Design review of an antibody Fv against a bacterial phage-related protein

The target is a phage-related protein from bacteria, possibly a single domain of it, with this sequence: MIYPNNIEYKIKFYKDSQTGKSPVLEYIDNLNRKERAKILKYIEFLREHEGYLDEPYSKHIKGKIRELRVDFSKNRFRIFYFIFIEKTIILLHAFLKKTEKTPIQDIKRAEANYCDVLNNAKLYE

The site spans loops, strands and helices, mixing hydrophobic side chains with charged ones. The binder is an antibody Fv that starts as: VH: QVQLVQSGAEVKKPGASVKVSCKAFGYISRANVIHWVRQAPGQGLEWVGWIFPYNGKTNYAQKFQGRVTMTRDTSISTAYMELSRLRSDDTAVYYCARSRFDNDFFRIWGQGTMVTVSS VL: DIQMTQSPSSVSASVGDRVTIACRASESVRIFLNWYQQRPGKAPQLLIYAAYKLESGVPSRFSGSGSGTDFTLTINSLQPEDFATYYCQQDNSYPLTFGGGTKLEIK

Structure prediction before any mutation:
């Protein structure tokens, strides 16, 4: 059983440095109640495990970007995230996966958001 | 609180192999990664590779690919680095060091193991 | 591979002085630059990570700055225990690489 360090991990939502909008938060807020509950449960599960979950719950995507996988009913929800300094898990991009392969456009969006975080790193301290 | 303790100094002849151990004490998380970094006498630091003890996955610097093998025994919280076909320029202090899986900076270091390769 | 170049290679200074050590990467490492202190016969110890973040327990006289390719470690008001060798290290990409070191000697 992992105690203080596990509990100290935080979830933060990427916020676009120019618009102030948080796309993952907006995505989650637009889901129905059951979907939102499942995704929030898995985000908390990720936090409790210090950002490391085995497949099928998470996998590496590219560079420092990882994918949280939340399957509910027939929907395959995906949240791209990375672990930033000081025990912070930053959720970058969320989408519904409609094919077996992760769309290139979603990876590119996550990469752009990741760069925005790095260019504004002190905001996530 | 957290400590890495390495095996003792080794003297080897060229062509031999050496296996260095690194035992972890204190808090151990499945998110932790053990790296190996070496330092030749009077020289700087050189990254050899890492092992992720939870699943046994490894990543080696290309320079050592084919000569280095990293393993672990989770039952005794110990990581190992084995370097084969030793040469005189492998003479160095070999450190284990710990990071998380999501970064590659080292908060915790072992005390180092001197490996001397001489005829 | 990303080459890390430190300057100066050595510096002689007195207790109370301010010292600045530079580290230059051959290509951008963004903010993924770390600083270590190594005393003779000892393992390195982390001082700074993510270019500017002070590791817990490290005195506030140490600071880091920079991003991209150019980074600086600054030590304000040197103390006797600060005479050691300092290394930068990038963790932007594999293989992980270190600077050649800067030896700080008492004058």
């Amino acid at each position: 059983m992992i105690y203080p360090n596990n509990i100290e991990y935080k979830i933060k939502f990427y916020k676009d440095s120019q618009t102030g909008k948080s796309p993952v938060l907006e995505y989650i807020d637009n889901l129905n109640r059951k979907e939102r509950a499942k995704i929030l449960k898995y985000i908390e599960f990720l936090r409790e495990h210090e950002g490391y979950l085995d497949e099928p719950y998470s996998k590496h995507i590219k560079g420092k970007i990882r994918e949280l996988r939340v399957d509910f009913s027939k929907n395959r929800f995906r949240i791209f995230y990375f672990i930033f300094i000081e025990k912070t898990i930053i959720l970058l991009h969320a989408f519904l996966k409609k094919t077996e392969k992760t769309p290139i456009q979603d990876i590119k969006r996550a990469e752009a958001n990741y760069c925005d975080v790095l260019n504004n790193a002190k905001l996530y301290e | 609180q957290v400590q890495l303790v390495q095996s003792g100094a080794e003297v080897k002849k060229p062509g031999a192999s050496v296996k260095v151990s690194c035992k972890a004490f204190g808090y151990i998380s499945r998110a932790n990664v053990i790296h190996w970094v070496r330092q030749a006498p009077g020289q700087g630091l050189e990254w050899v590779g890492w092992i992720f003890p939870y699943n046994g996955k490894t990543n080696y610097a290309q320079k050592f690919q084919g000569r280095v093998t990293m393993t672990r025994d989770t039952s005794i919280s110990t990581a190992y680095m084995e370097l084969s076909r030793l040469r005189s320029d492998d003479t160095a202090v070999y450190y284990c060091a710990r990071s998380r899986f999501d970064n590659d900076f080292f908060r915790i270091w072992g005390q180092g193991t001197m490996v001397t390769v001489s005829s | 591979d990303i080459q890390m170049t430190q300057s100066p290679s050595s510096v002689s200074a007195s207790v109370g002085d301010r010292v600045t050590i530079a580290c230059r990467a051959s290509e951008s490492v963004r903010i993924f630059l770390n600083w270590y202190q190594q005393r003779p016969g000892k393992a390195p110890q982390l001082l700074i990570y993510a270019a500017y973040k002070l590791e817990s327990g490290v005195p506030s006289r140490f600071s880091g700055s920079g991003s991209g390719t150019d980074f600086t470690l600054t030590i304000n008001s040197l103390q006797p225990e600060d005479f050691a060798t300092y290394y930068c290290q990038q963790d932007n990409s594999y293989p992980l690489t270190f600077g050649g070191g800067t030896k700080l000697e008492i004058k």

Binder residues carry H: or L: for the heavy or light chain, and target residues have no prefix. Numbering is sequential along each chain. Initially, the heavy chain meets the target around Glu50, Tyr52, Arg66 and Ile83, while the light chain covers Lys64, Phe84, Ile85 and the stretch from Tyr114 to Glu125. All structures and binding effects here are computed, and none is measured experimentally.

The first candidate, H:F101P in CDR-H3, is predicted to be damaging. H:Phe101 lies against Gly51, Tyr52, Arg66 and Ile83, and with proline the complex cannot be modelled reliably. Proline probably covers too little of this surface and may also distort the loop. The starting design remains the current lead.

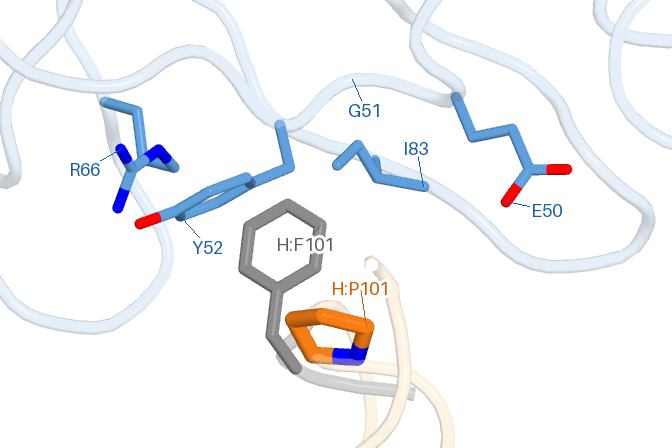
H:F101P is laid onto the earlier pose, with the old side chain gray, the new one orange, and target Glu50, Gly51, Tyr52, Arg66 and Ile83 blue. Here and below, any dashes link polar atoms that lie close in one sampled model; a bond that most other predictions lack is treated as absent in the text.

In CDR-H1, H:Y27K is predicted to be tolerated, with no clear change. The tyrosine touches Ile2 and hydrogen bonds to Glu50, whereas lysine finds no stable partner. Elsewhere, L:Lys53 gains a salt bridge with Glu86. Either the tyrosine contributes little or the new bridge offsets its loss. The substitution is not kept.

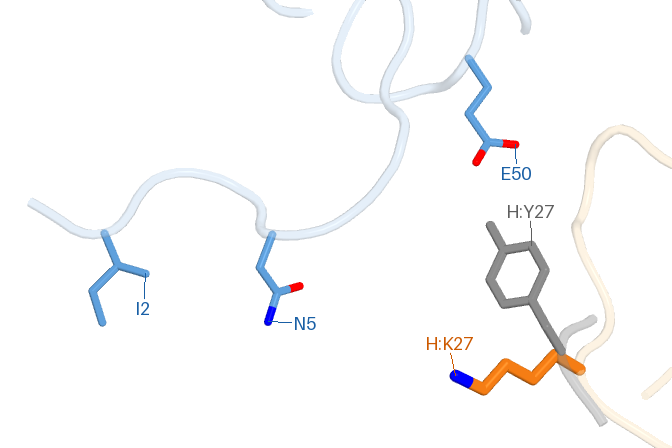
H:Y27K is shown with target Ile2, Asn5 and Glu50.

The prediction for H:F101Y is damaging. Tyrosine retains the ring that meets Tyr52 and Arg66, yet no dependable binding arrangement emerges. The added hydroxyl may lack room or a polar partner, although there are no new contacts to confirm this.

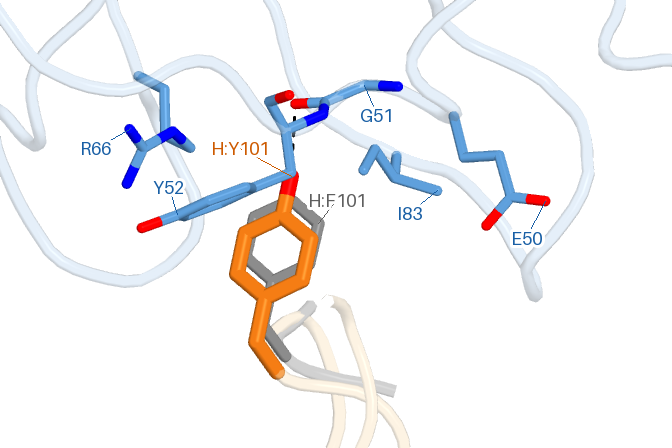
H:F101Y is shown with target Gly51, Tyr52, Arg66 and Ile83.

Aspartate at the same position, H:F101D, is predicted to be damaging. A carboxylate could in principle pair with Arg66, but the binder's placement becomes uncertain. A short, charged side chain is probably a poor replacement for the ring's broad nonpolar face.

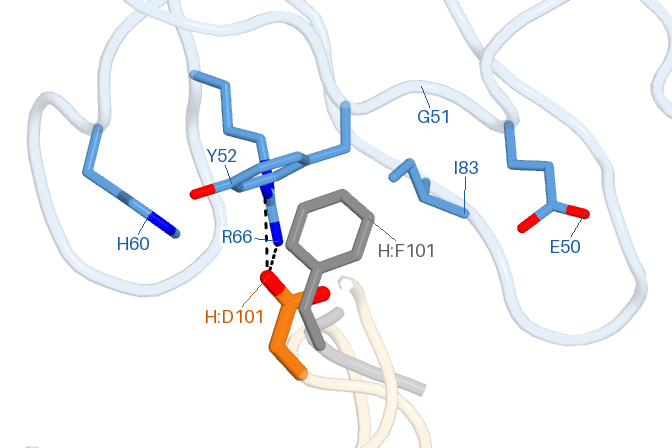
H:F101D is shown with target Tyr52, His60, Arg66 and Ile83.

With H:F101I, the predicted effect is again damaging, and the complex has no trustworthy model. Isoleucine is hydrophobic but branched, which suggests that the surface between Tyr52 and Arg66 needs a flat shape as well as nonpolar character. H:Phe101 stays.

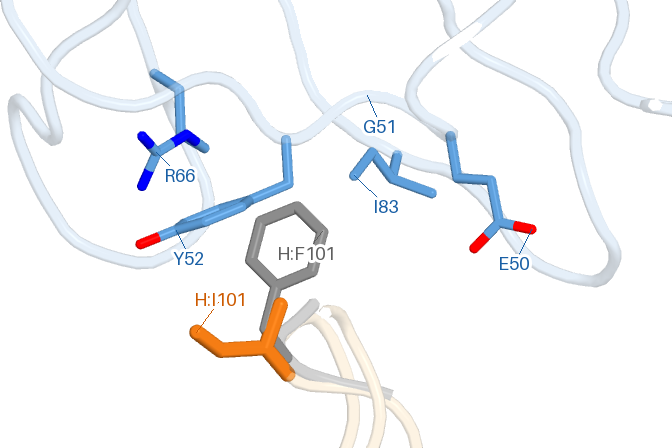
H:F101I is shown with target Gly51, Tyr52, Arg66 and Ile83.

In CDR-H2, H:F52Y is predicted to be damaging. H:Phe52 rests on the target's Tyr52, and adding a hydroxyl leaves the binding geometry unresolved. A longer, more polar aromatic side chain may fit poorly here. The starting design is still the current lead.

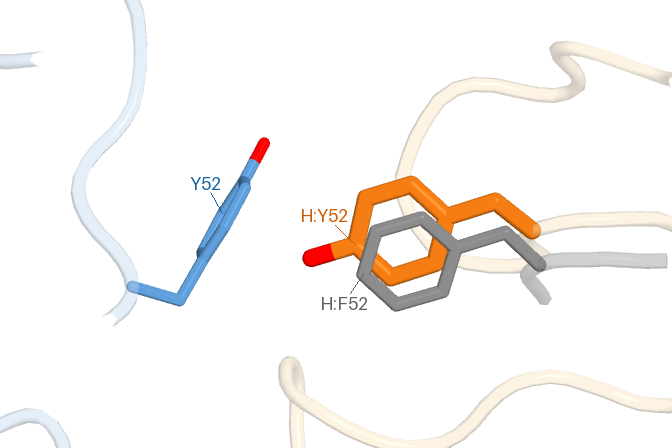
H:F52Y is shown beside target Tyr52.

L:F32W, in CDR-L1, is predicted to be strongly advantageous. Tryptophan keeps phenylalanine's contacts with Lys64, Tyr114 and Leu118, reaches Phe84, and forms a hydrogen bond to Tyr114. The larger indole probably fills the space between strand and helix more completely, while offering a donor that phenylalanine lacks. Elsewhere, H:Asp102 gains a backbone hydrogen bond to Lys64, and H:Arg30 stops packing against Tyr52. This candidate becomes the current lead.

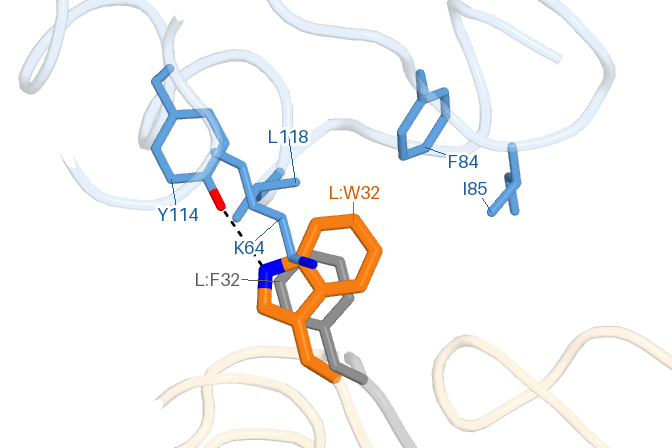
L:F32W is shown with target Lys64, Phe84, Tyr114 and Leu118.

The CDR-H3 substitution H:D102P is predicted to be neutral. Aspartate's backbone bond to Lys64 and its contact with Ile83 disappear, and proline makes no lasting contact. However, H:Asn103 gains hydrogen bonds to Gly63 and Lys64, and L:Trp32 reaches Phe82. H:Tyr54 meanwhile lets go of Tyr52 and Asp54, and H:Arg100 of Tyr9. These changes seem to cancel, and the current lead stands.

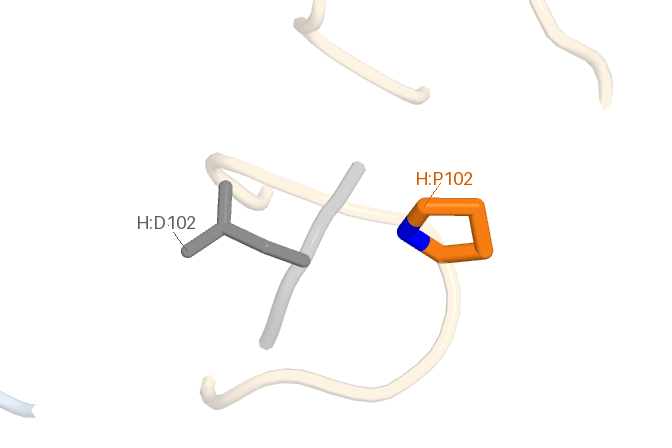
H:D102P is shown with the old binder laid onto the new pose and no target residue near enough to draw.

For H:F52M, the prediction is advantageous. Methionine lies against Tyr52 as phenylalanine does, while H:Arg30 regains packing on that ring and loses a salt bridge with Asp54. The contacts alone do not explain the gain, but a slimmer, nonaromatic side chain may settle against Tyr52 more easily. The substitution joins L:F32W in the current lead.

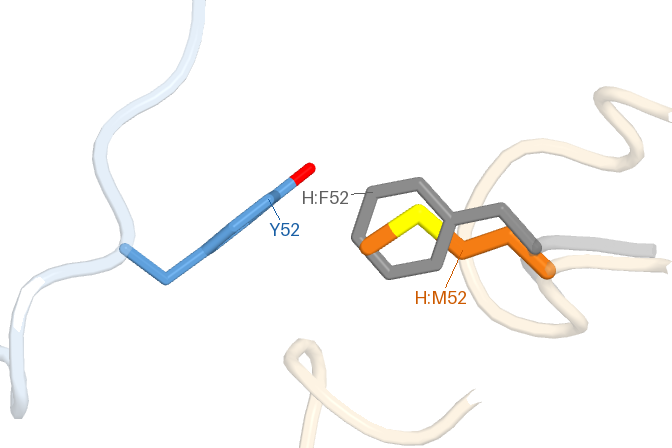
H:F52M is shown beside target Tyr52.

Back in CDR-L1, L:R30L is predicted to be advantageous. Both arginine and leucine contact Tyr114 and Leu118, so the difference probably lies in their chemistry: leucine covers this hydrophobic helix face without bringing a charge that prefers water. L:Ala50 loses its contact with Ile85 in this model. The substitution is carried forward.

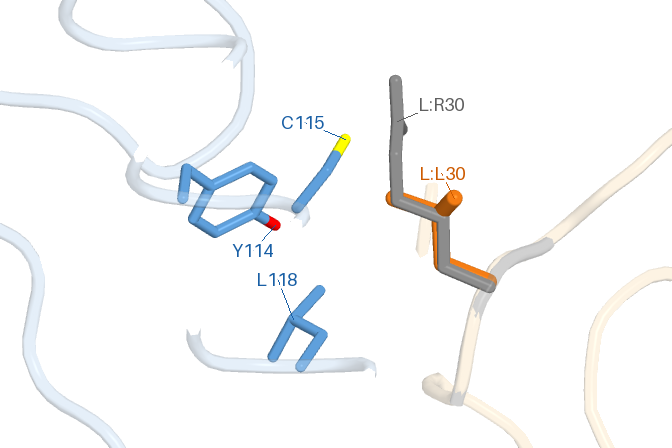
L:R30L is shown with target Tyr114, Cys115 and Leu118.

H:N103L, in CDR-H3, has an advantageous predicted effect. Asparagine's hydrogen bond to Lys64 gives way to leucine packing against Ile83, which H:Arg100 now also touches. Burying this nonpolar strand residue may be worth more than the polar bond. Other contacts shift too: H:Arg30 trades packing on Tyr52 for packing on His49 and a bond to the Tyr52 backbone, H:Ala31 leaves Tyr52, and H:Arg100 loses its packing on Glu50. This candidate takes over as the current lead.

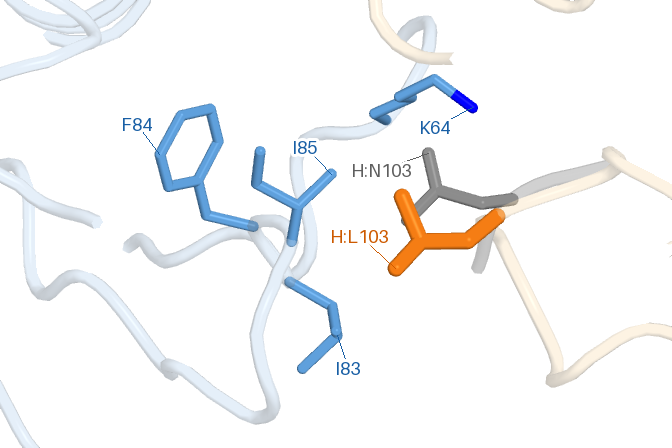
H:N103L is shown with target Lys64, Ile83, Phe84 and Ile85.

Further along CDR-H3, H:F105Y is predicted to be tolerated, without a gain. Either ring only grazes Ile85, so the hydroxyl appears to have little to help or hinder. Phenylalanine is retained.

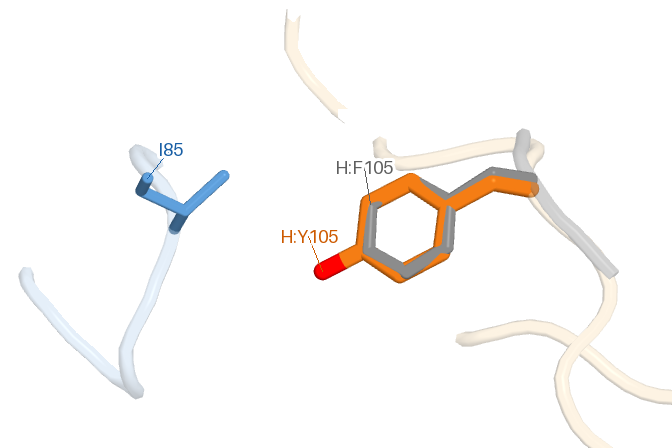
H:F105Y is shown beside target Ile85.

The CDR-H2 substitution H:Y54K is predicted to make little difference. Lysine preserves tyrosine's contact with Tyr52 and adds packing on Tyr3 and a salt bridge with Asp54. H:Ile28 and H:Arg30 also engage Tyr3, though H:Arg30 loses its bond to the Tyr52 backbone. That loss and the cost of stripping water from charged groups may offset the additions. The current lead keeps tyrosine.

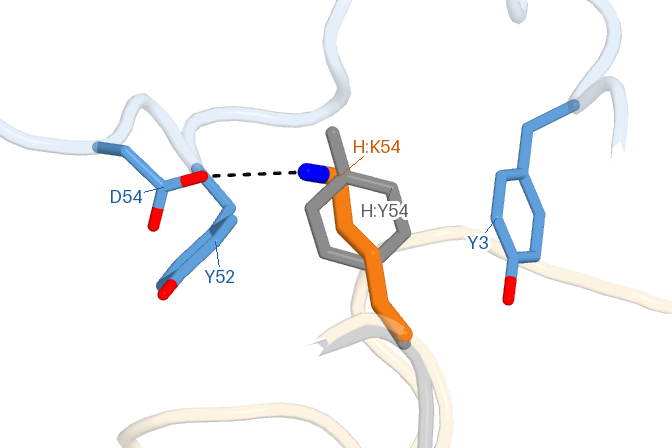
H:Y54K is shown with target Tyr3, Tyr52 and Asp54.

L:W32F, which restores the starting residue, is predicted to be damaging. Phenylalanine touches Lys64, Tyr114 and Leu118, but lacks tryptophan's contacts with Phe82 and Phe84 and its hydrogen bond to Tyr114. A new contact between H:Leu103 and Ile85 does not compensate. The indole evidently still matters alongside the later substitutions, and it stays.

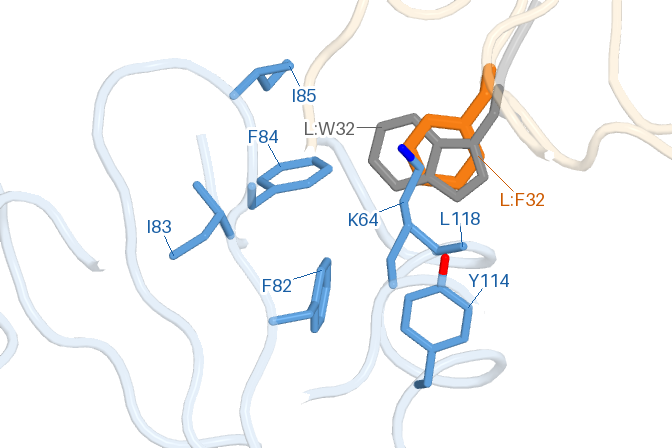
L:W32F is shown with target Lys64, Phe82, Phe84, Tyr114 and Leu118.

H:M52L is predicted to be tolerated, about level with the current lead. Leucine meets Tyr52 just as methionine does, suggesting that the position suits a medium-sized nonpolar side chain and has no particular need for sulfur. Methionine is retained.

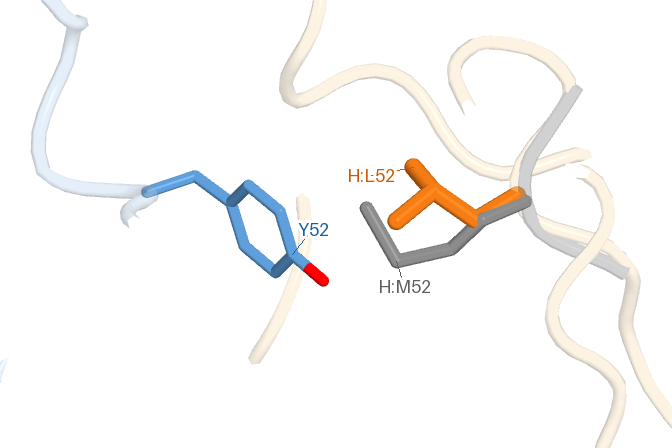
H:M52L is shown beside target Tyr52.

The best design overall combines L:F32W, H:F52M, L:R30L and H:N103L. Together they are predicted to be strongly advantageous over the start, and the interface is modelled with confidence. Its sequence is: VH: QVQLVQSGAEVKKPGASVKVSCKAFGYISRANVIHWVRQAPGQGLEWVGWIMPYNGKTNYAQKFQGRVTMTRDTSISTAYMELSRLRSDDTAVYYCARSRFDLDFFRIWGQGTMVTVSS VL: DIQMTQSPSSVSASVGDRVTIACRASESVLIWLNWYQQRPGKAPQLLIYAAYKLESGVPSRFSGSGSGTDFTLTINSLQPEDFATYYCQQDNSYPLTFGGGTKLEIK

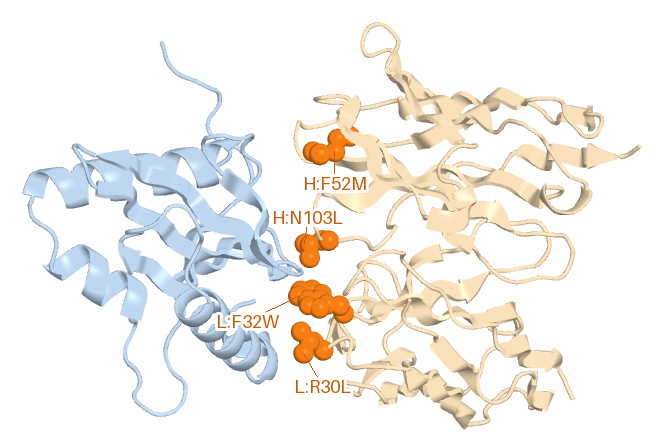
The final complex is shown with the target pale blue, the binder pale orange, and side chains that differ from the start as orange spheres.

Against this target, the predictions favor well-fitted hydrophobic side chains. On the light chain, that means L:Trp32 against Phe82, Phe84 and Leu118 with a hydrogen bond to Tyr114, and nonpolar L:Leu30 on the helix face. On the heavy chain, it means H:Phe101 against Tyr52 and Arg66, H:Leu103 on Ile83, and methionine or leucine at H:52 against Tyr52. Polar contacts accompany this packing, including H:Arg100 with Tyr9 and Glu50, L:Asp91 with Lys64, and L:Lys53 with Glu125, although no substitution tests them directly.

Positions H:27, H:54, H:102 and H:105 each accept the one alternative tried, with no predicted benefit. The predictions argue against proline, tyrosine, aspartate or isoleucine at H:101, phenylalanine or tyrosine at H:52, and a return to the smaller ring at L:32, arginine at L:30 or asparagine at H:103.